The target is a plasmid stabilization system protein from Cyanobacteriota.

Target sequence: MTYRVDLSSVAKAEADAAFLSFSQYTTPEQAQRWYQGLIKAISTLGKMPRRCPIARENAFFSQEIRQLLYGKGQHTYRILFTVLDEQHIPTVRILHIRNAAQQTLGESEDKPQP

Starting minibinder sequence: MDDFEMTAEDLALVIKDLKEEGIDVTIEKLKNGKQRVTFYIKSSGKSTSMIMTKKQFKKFLYKNYPDIEELIEFLLSQ

Folding the sequences together gives this model.
């Protein structure tokens, strides 16, 4: 079965932020290749998306949340998505793109405190 | 054993999806927690087998398959 892959506006903004963050550590050309690789990784979710494991964020969502890893080292990101089989067109919706290294040290510290 | 572990139910669904794409998967349990995984490719009538642990098989499936035709070519080259 082939799924339509739908990138939410939140996830698109997070991808843009990840690109800008990575750009500070490398050349514009390498940052662009990295971004294209991210988009390609997302597109692979059109086939067999349940090959990807359940994300720990699943405890905070009413829907089943899965993750796909992209990148390496401290620039490894978790692509968080849900599989929507009950829609008229089977869909994978990308919900979030989060830095994997930050989650290990306390994901709440990655955001400004109020 | 962390966030990478595919459940048995998820594995069954992935195998079902492969069958719908023309790739039949048969698993034969071997000693030492290993298994012989046989891929029968309906379009060619050919089979390819690999011996791997259950964890290795899940990792194989986790590797992105951007194209079923590329997967078939990989399997036939083994």
């Amino acid at each position: 079965m082939t799924y339509r892959v739908d990138l939410s506006s939140v996830a698109k903004a997070e991808a843009d932020a990840a690109f800008l963050s990575f750009s500070q550590y490398t050349t514009p050309e390498q940052a662009q290749r990295w971004y294209q690789g991210l988009i390609k990784a997302i597109s692979t979710l059109g086939k067999m998306p349940r090959r990807c494991p359940i994300a720990r964020e699943n405890a905070f969502f009413s829907q089943e949340i899965r993750q796909l890893l992209y990148g390496k080292g401290q620039h490894t990101y978790r692509i968080l998505f849900t599989v929507l089989d009950e829609q008229h067109i089977p869909t994978v919706r990308i919900l979030h793109i989060r830095n994997a290294a930050q989650q290990t040290l306390g994901e709440s510290e990655d955001k400004p405190q109020p | 054993m962390d966030d990478f572990e595919m459940t048995a139910e998820d594995l069954a669904l992935v195998i079902k999806d492969l069958k719908e794409e023309g790739i039949d998967v048969t698993i034969e349990k071997l000693k030492n927690g290993k298994q012989r995984v046989t891929f029968y490719i309906k379009s060619s009538g050919k089979s390819t087998s690999m011996i791997m642990t259950k964890k290795q098989f899940k990792k194989f499936l986790y590797k992105n398959y951007p194209d079923i035709e590329e997967l078939i070519e990989f399997l036939l080259s083994q």

All structures here are models, and the effects on binding are computed estimates that no experiment has tested.

## Variant 1: D17Y+K63W

The main point about D17Y+K63W is that it weakens the predicted interaction relative to the starting design, which remains the reference. Aromatic rings replace charges in binder helices 1 and 2, but neither design is placed reliably on the target, so contacts cannot explain the loss.

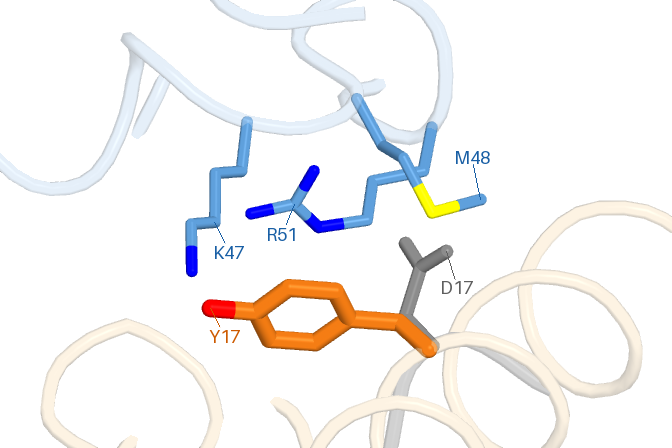
D17Y near target Lys47, Met48 and Arg51 (blue), with the old side chain (gray) overlaid on the pose of the new one (orange). Dashes in these pictures mark polar contacts in a single prediction; the text goes by what most predictions agree on, which may be fewer bonds.

## Variant 2: E21H+N64F

With E21H+N64F, predicted binding goes down. The binder loses an acid in helix 1 and trades an amide for a hydrophobic ring in helix 2. Its position on the target stays uncertain, and neither mutation is kept.

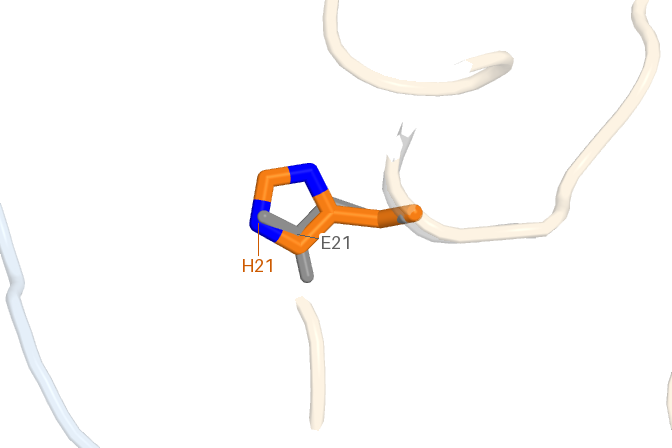
E21H, with the reference overlaid on the new pose and no target residue within drawing range.

## Variant 3: Y62D+K63E

For the Y62D+K63E variant, the computed affinity declines. Adjacent acids replace an aromatic and a basic residue in binder helix 2. Either the lost ring or the added negative charge could be responsible, but no dependable pose distinguishes them. The reference stands.

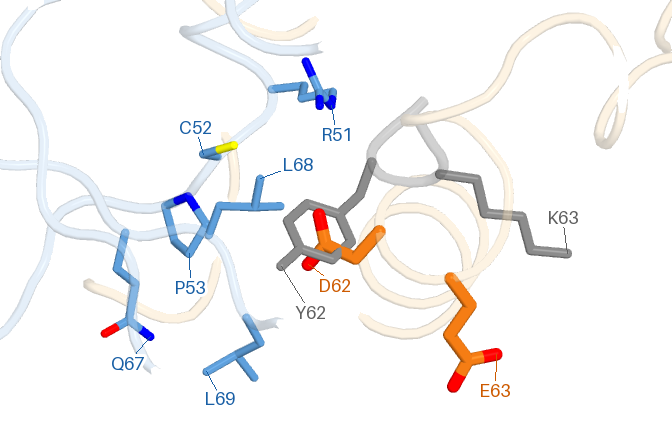
Y62D+K63E beside target Arg51, Cys52, Pro53, Leu68 and Leu69.

## Variant 4: D10A+V14K

In a word, the prediction for D10A+V14K is worse. Binder helix 1 becomes more positive, giving up a carboxylate and a small hydrophobic side chain. The binding geometry is unresolved, and the pair is discarded.

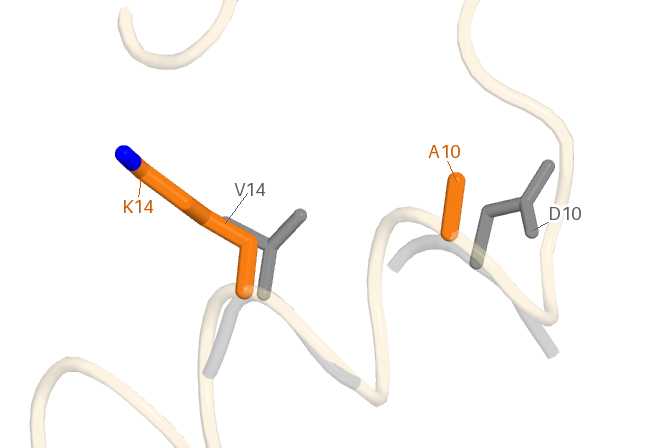
D10A+V14K in an overlay of the two binders, with no target residue near enough to show.

## Variant 5: E21K+Y62F

The finding for E21K+Y62F is that it weakens the modelled interaction. One mutation reverses a charge in binder helix 1, and the other removes a hydroxyl from helix 2. Without trustworthy contacts the cause remains open, and both are dropped.

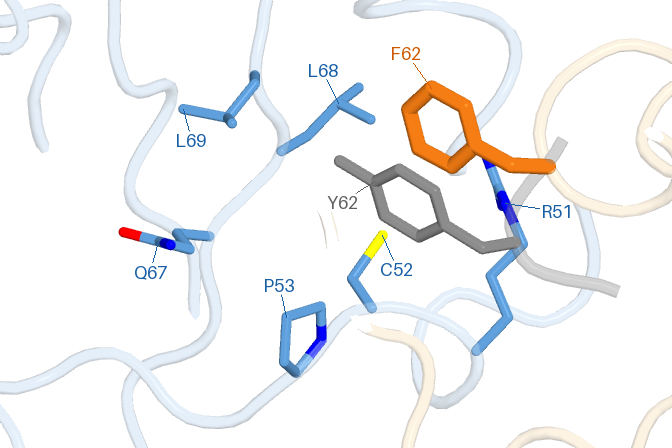
Y62F beside target Arg51, Cys52, Pro53, Leu68 and Leu69.

## Variant 6: D3S+K63I

With D3S+K63I, predicted binding stays about where it was. The binder sheds a negative charge in its N-terminal loop and a positive one in helix 2, preserving its net charge. It still has no well-defined placement, and the reference is unchanged.

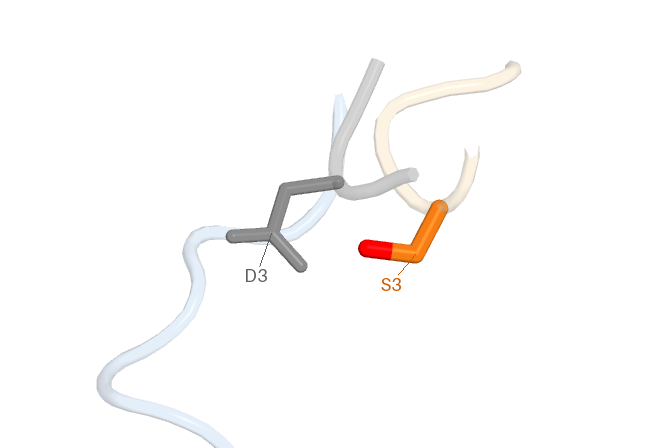
D3S in an overlay of the two binders, with no target residue within drawing range.

## Variant 7: E21M+L61E

For E21M+L61E, the expected affinity declines. Binder helix 1 exchanges an acid for a hydrophobic side chain, while helix 2 does the reverse. The models are too uncertain to assign a cause, and neither mutation is retained.

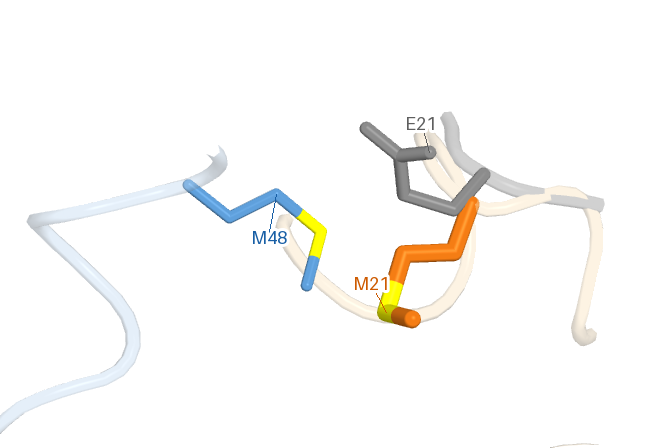
E21M near target Met48, with the reference overlaid on the new pose.

## Variant 8: M6W+D17Y

The computed verdict on M6W+D17Y is, in a word, worse. Large aromatics enter the binder's N-terminal loop and helix 1 without settling its pose, and are set aside. Both variants containing D17Y fare poorly, although neither tests it alone.

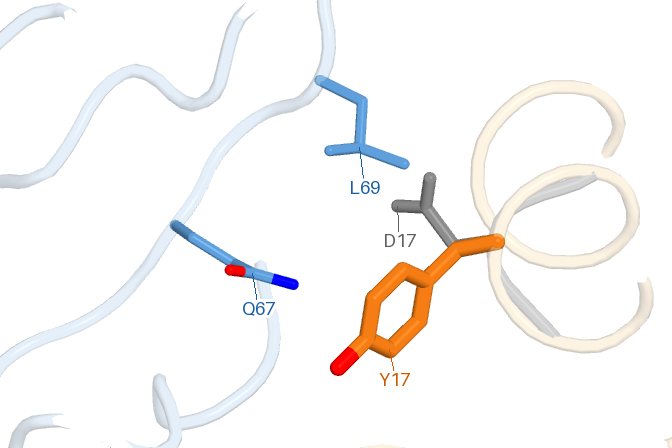
D17Y near target Gln67 and Leu69, with the two binders superimposed.

## Variant 9: D3F+V14W

What matters about D3F+V14W is that it weakens the predicted interaction. Aromatic bulk again enters the binder's N-terminal loop and helix 1, and again no reliable interface emerges to interpret. The starting design remains the reference.

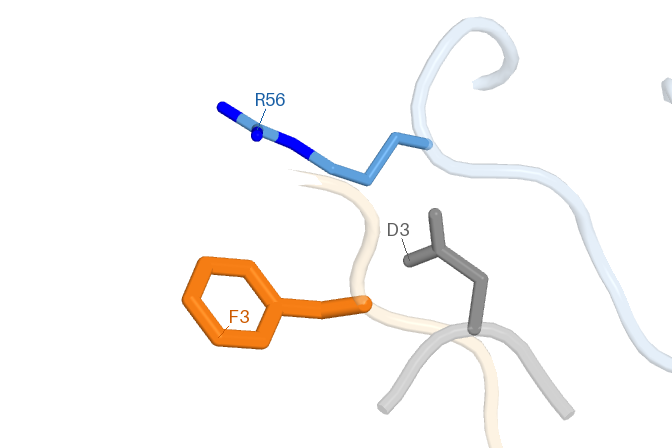
D3F near target Arg56, with the two binders superimposed.

## Variant 10: Y65G+P66G

With Y65G+P66G, predicted binding goes up sharply, and the binder takes a well-defined position for the first time. Both mutations lie in the loop between its helices 2 and 3. Binder Gly65 only grazes target Lys47, Met48 and Arg51, while Gly66 brushes target Thr44, Lys47 and Arg51.

Such light contacts hardly explain the gain. More plausibly, removing a bulky tyrosine and a rigid proline lets the neighbouring helices settle against the target, though the two effects cannot be separated. This variant becomes the reference.

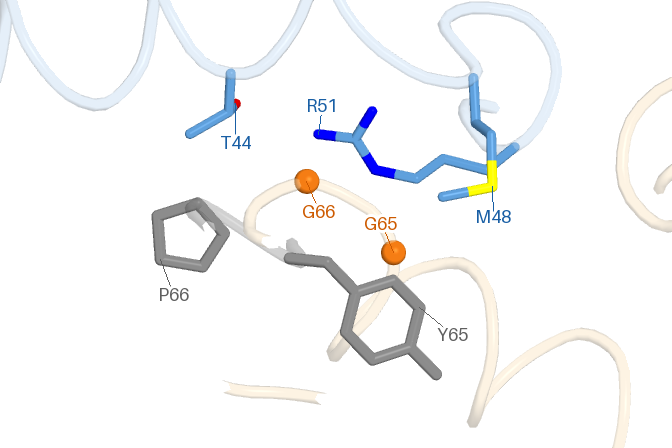
Y65G+P66G near target Thr44, Met48 and Arg51, with the two binders superimposed.

## Variant 11: D17E+Y40F

For the D17E+Y40F variant, the computed affinity improves. In binder helix 1, Asp17 rests against target Met48. Glu17 keeps that contact and adds a hydrogen bond to target Tyr3, presumably because its extra methylene extends the carboxylate's reach. Binder Ile68 also gains packing against target Lys47.

Position 40, in binder strand 2, makes no persistent target contact before or after. D17E is thus the likelier contributor, although it is not isolated. Both mutations join the reference.

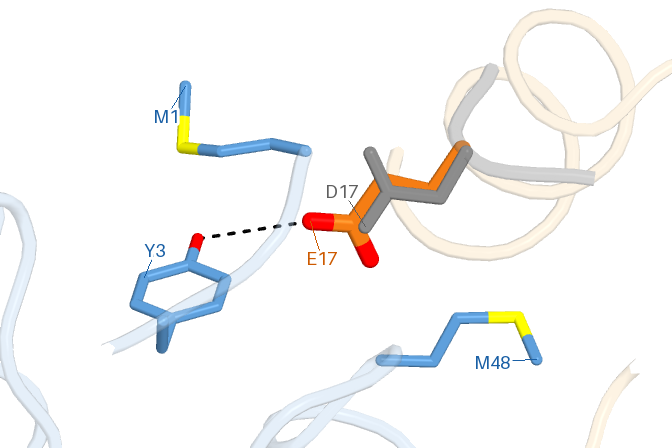
D17E with target Met1, Tyr3 and Met48.

## Variant 12: Q56E+G65L

In brief, the prediction for Q56E+G65L is much worse. Position 56, in binder helix 2, has no lasting target contact in either form. In the binder loop, Leu65 packs against target Met48 and Arg51, which glycine only skims.

Helix 1, however, loses the hydrogen bonds from Glu17 to target Tyr3 and from Glu20 to the target Met1 backbone, along with Glu21 packing against target Lys47. The leucine may wedge this helix out of position, and the pair is rejected.

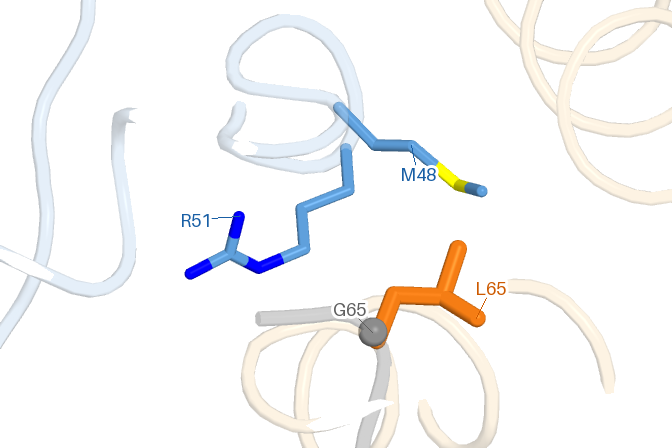
G65L with target Met48 and Arg51.

## Variant 13: D3M+G66Y

The key result for D3M+G66Y is that it greatly weakens the modelled interaction. Both binder loop positions move from glancing contact to packing, Met3 against target Pro53 and Tyr66 against target Thr44. Yet binder Tyr62 loses its backbone hydrogen bond to target Arg51, and binder Ile68 no longer rests on target Lys47. Bulk in the glycine loop again appears to buy local contact at the expense of the surrounding interface. The reference stands.

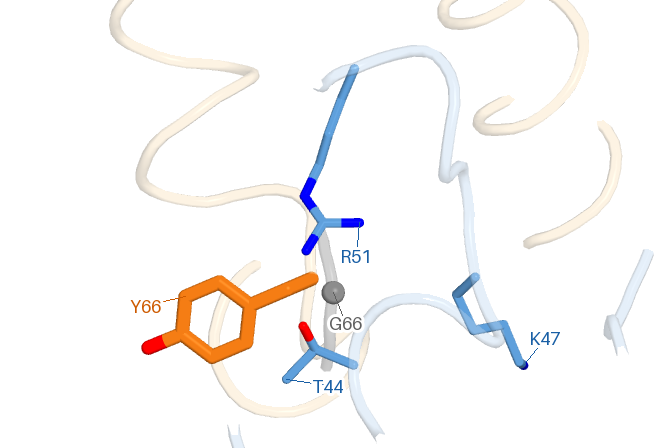
G66Y with target Thr44, Lys47 and Arg51.

## Variant 14: E21N+K54V

With E21N+K54V, expected binding goes down steeply. Glu21, in binder helix 1, both packs against target Lys47 and forms a salt bridge with it, whereas the shorter, neutral Asn21 offers only a hydrogen bond. Position 54, in binder helix 2, makes no consistent target contact either way.

Binder Glu17 switches its hydrogen bond from target Tyr3 to the Met48 backbone, and binder Ile68 shifts from target Lys47 to Met48. This suggests that the salt bridge helps align the interface. Neither mutation is kept.

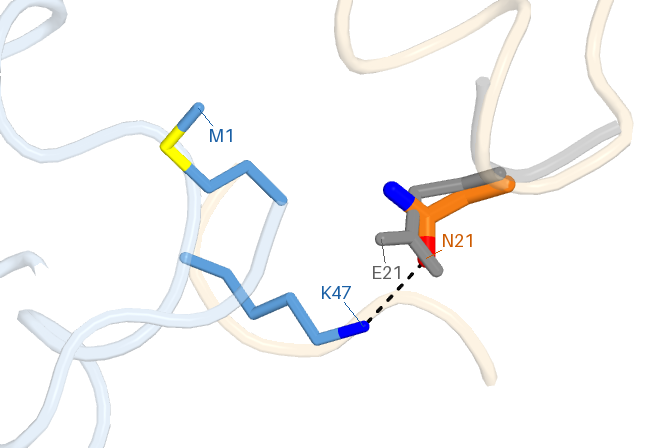
E21N with target Met1 and Lys47.

## Variant 15: D10Q+G66Y

For D10Q+G66Y, the predicted affinity declines markedly, and the binder can no longer be placed reliably. Asp10, in binder helix 1, forms a salt bridge with target Arg66 that neutral glutamine cannot reproduce, while tyrosine again replaces the lightly contacting Gly66 of the binder loop. Since G66Y also accompanies an earlier large loss, the cost of D10Q is unclear. Both are dropped.

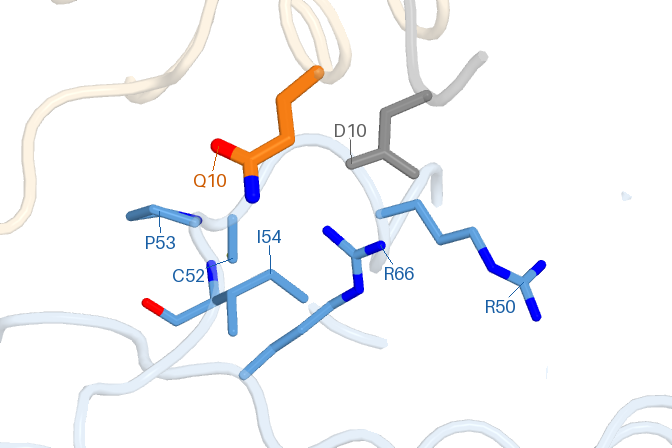
D10Q with target Arg50, Pro53, Ile54 and Arg66.

## Variant 16: V14E+L18F

Put briefly, V14E+L18F is predicted to be much worse. In binder helix 1, Val14 lies against target Met48 and Arg51, and Leu18 against Met48. Their replacements preserve this packing, and Glu14 adds contact with target Arg50 and a hydrogen bond to the Arg51 backbone. Binder Phe4 also reaches target Pro53, but binder Glu17 loses its hydrogen bond to target Tyr3.

The contacts alone do not explain so large a loss. Burying a carboxylate or crowding Met48 with a ring may be costly. The reference is retained.

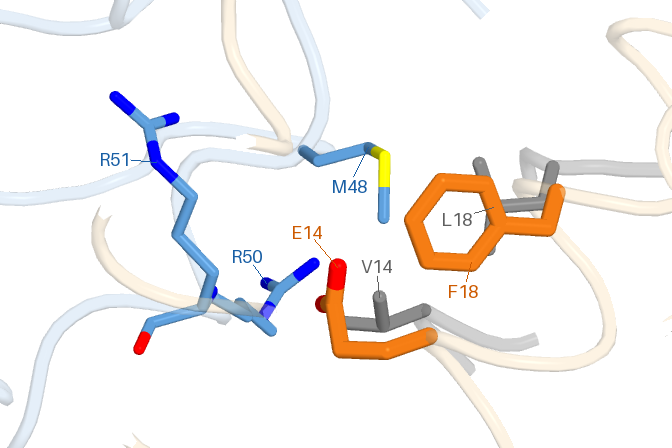
V14E+L18F with target Met48, Arg50 and Arg51.

## Variant 17: E5N+L13I

The main point about E5N+L13I is that it strengthens the predicted interaction. In the binder's N-terminal loop, Glu5 grazes target Pro53, and Asn5 brushes Ile54 as well. In binder helix 1, Ile13 packs against target Arg50, as leucine does.

The clearer gains lie nearby, where binder Val14 now packs against target Arg50 and binder Glu17 against target Tyr3. Helix 1 may sit more snugly, though neither mutation can be credited alone. Both are carried forward.

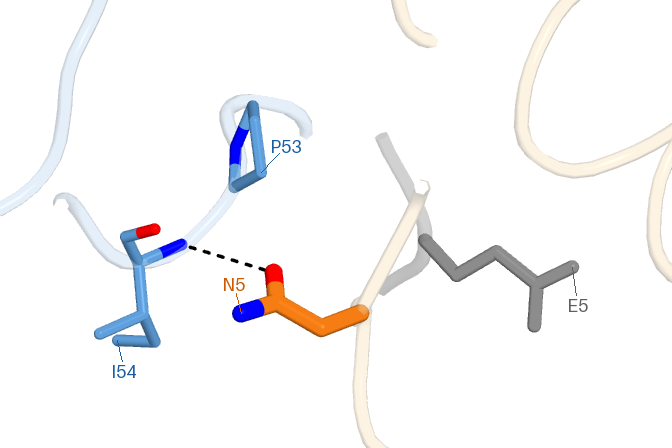
E5N with target Pro53 and Ile54.

## The resulting design

The best design carries E5N+L13I+D17E+Y40F+Y65G+P66G and is predicted to bind far better than the starting one, with a confidently modelled interface.

Final sequence: MDDFNMTAEDLAIVIKELKEEGIDVTIEKLKNGKQRVTFFIKSSGKSTSMIMTKKQFKKFLYKNGGDIEELIEFLLSQ

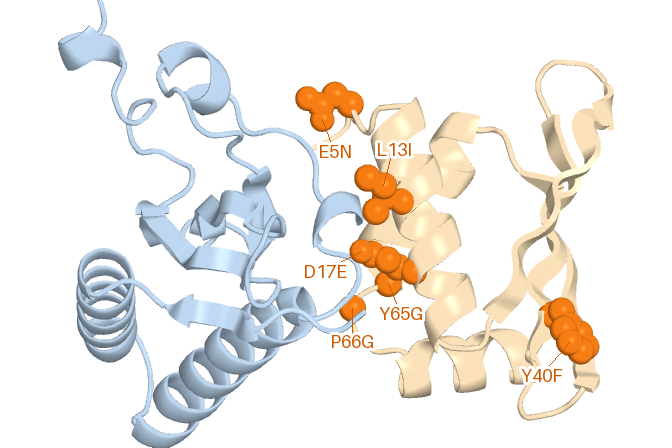
The final complex, with the target pale blue, the binder pale orange and the mutated side chains as orange spheres.

The predictions favor a binder whose helix 1 presents aliphatic side chains, Ile13, Val14 and Leu18, to the target patch of Met48, Arg50 and Arg51, with binder Met6 also covering Arg51. Acids surround this patch. Binder Asp10, Glu21 and Glu70 pair with target Arg66, Lys47 and Lys40, respectively, although Asp10 also lies near the like-charged target Glu64. Binder Glu17 hydrogen-bonds to target Tyr3, and binder Glu20 to the target Met1 backbone.

Binder Tyr62 supplies an aromatic anchor against target Cys52, Pro53 and Leu68, with hydrogen bonds to Arg51 and the Leu69 backbone, while hydrophobic binder Ile68 rests on target Lys47. Between these two binder residues, the models prefer glycines at 65 and 66. Bearing in mind that every mutation is tested in a pair, the predictions argue against bulk in that loop, loss of the acids at binder positions 10 and 21, replacement of Tyr62, and charged or aromatic side chains in the aliphatic patch.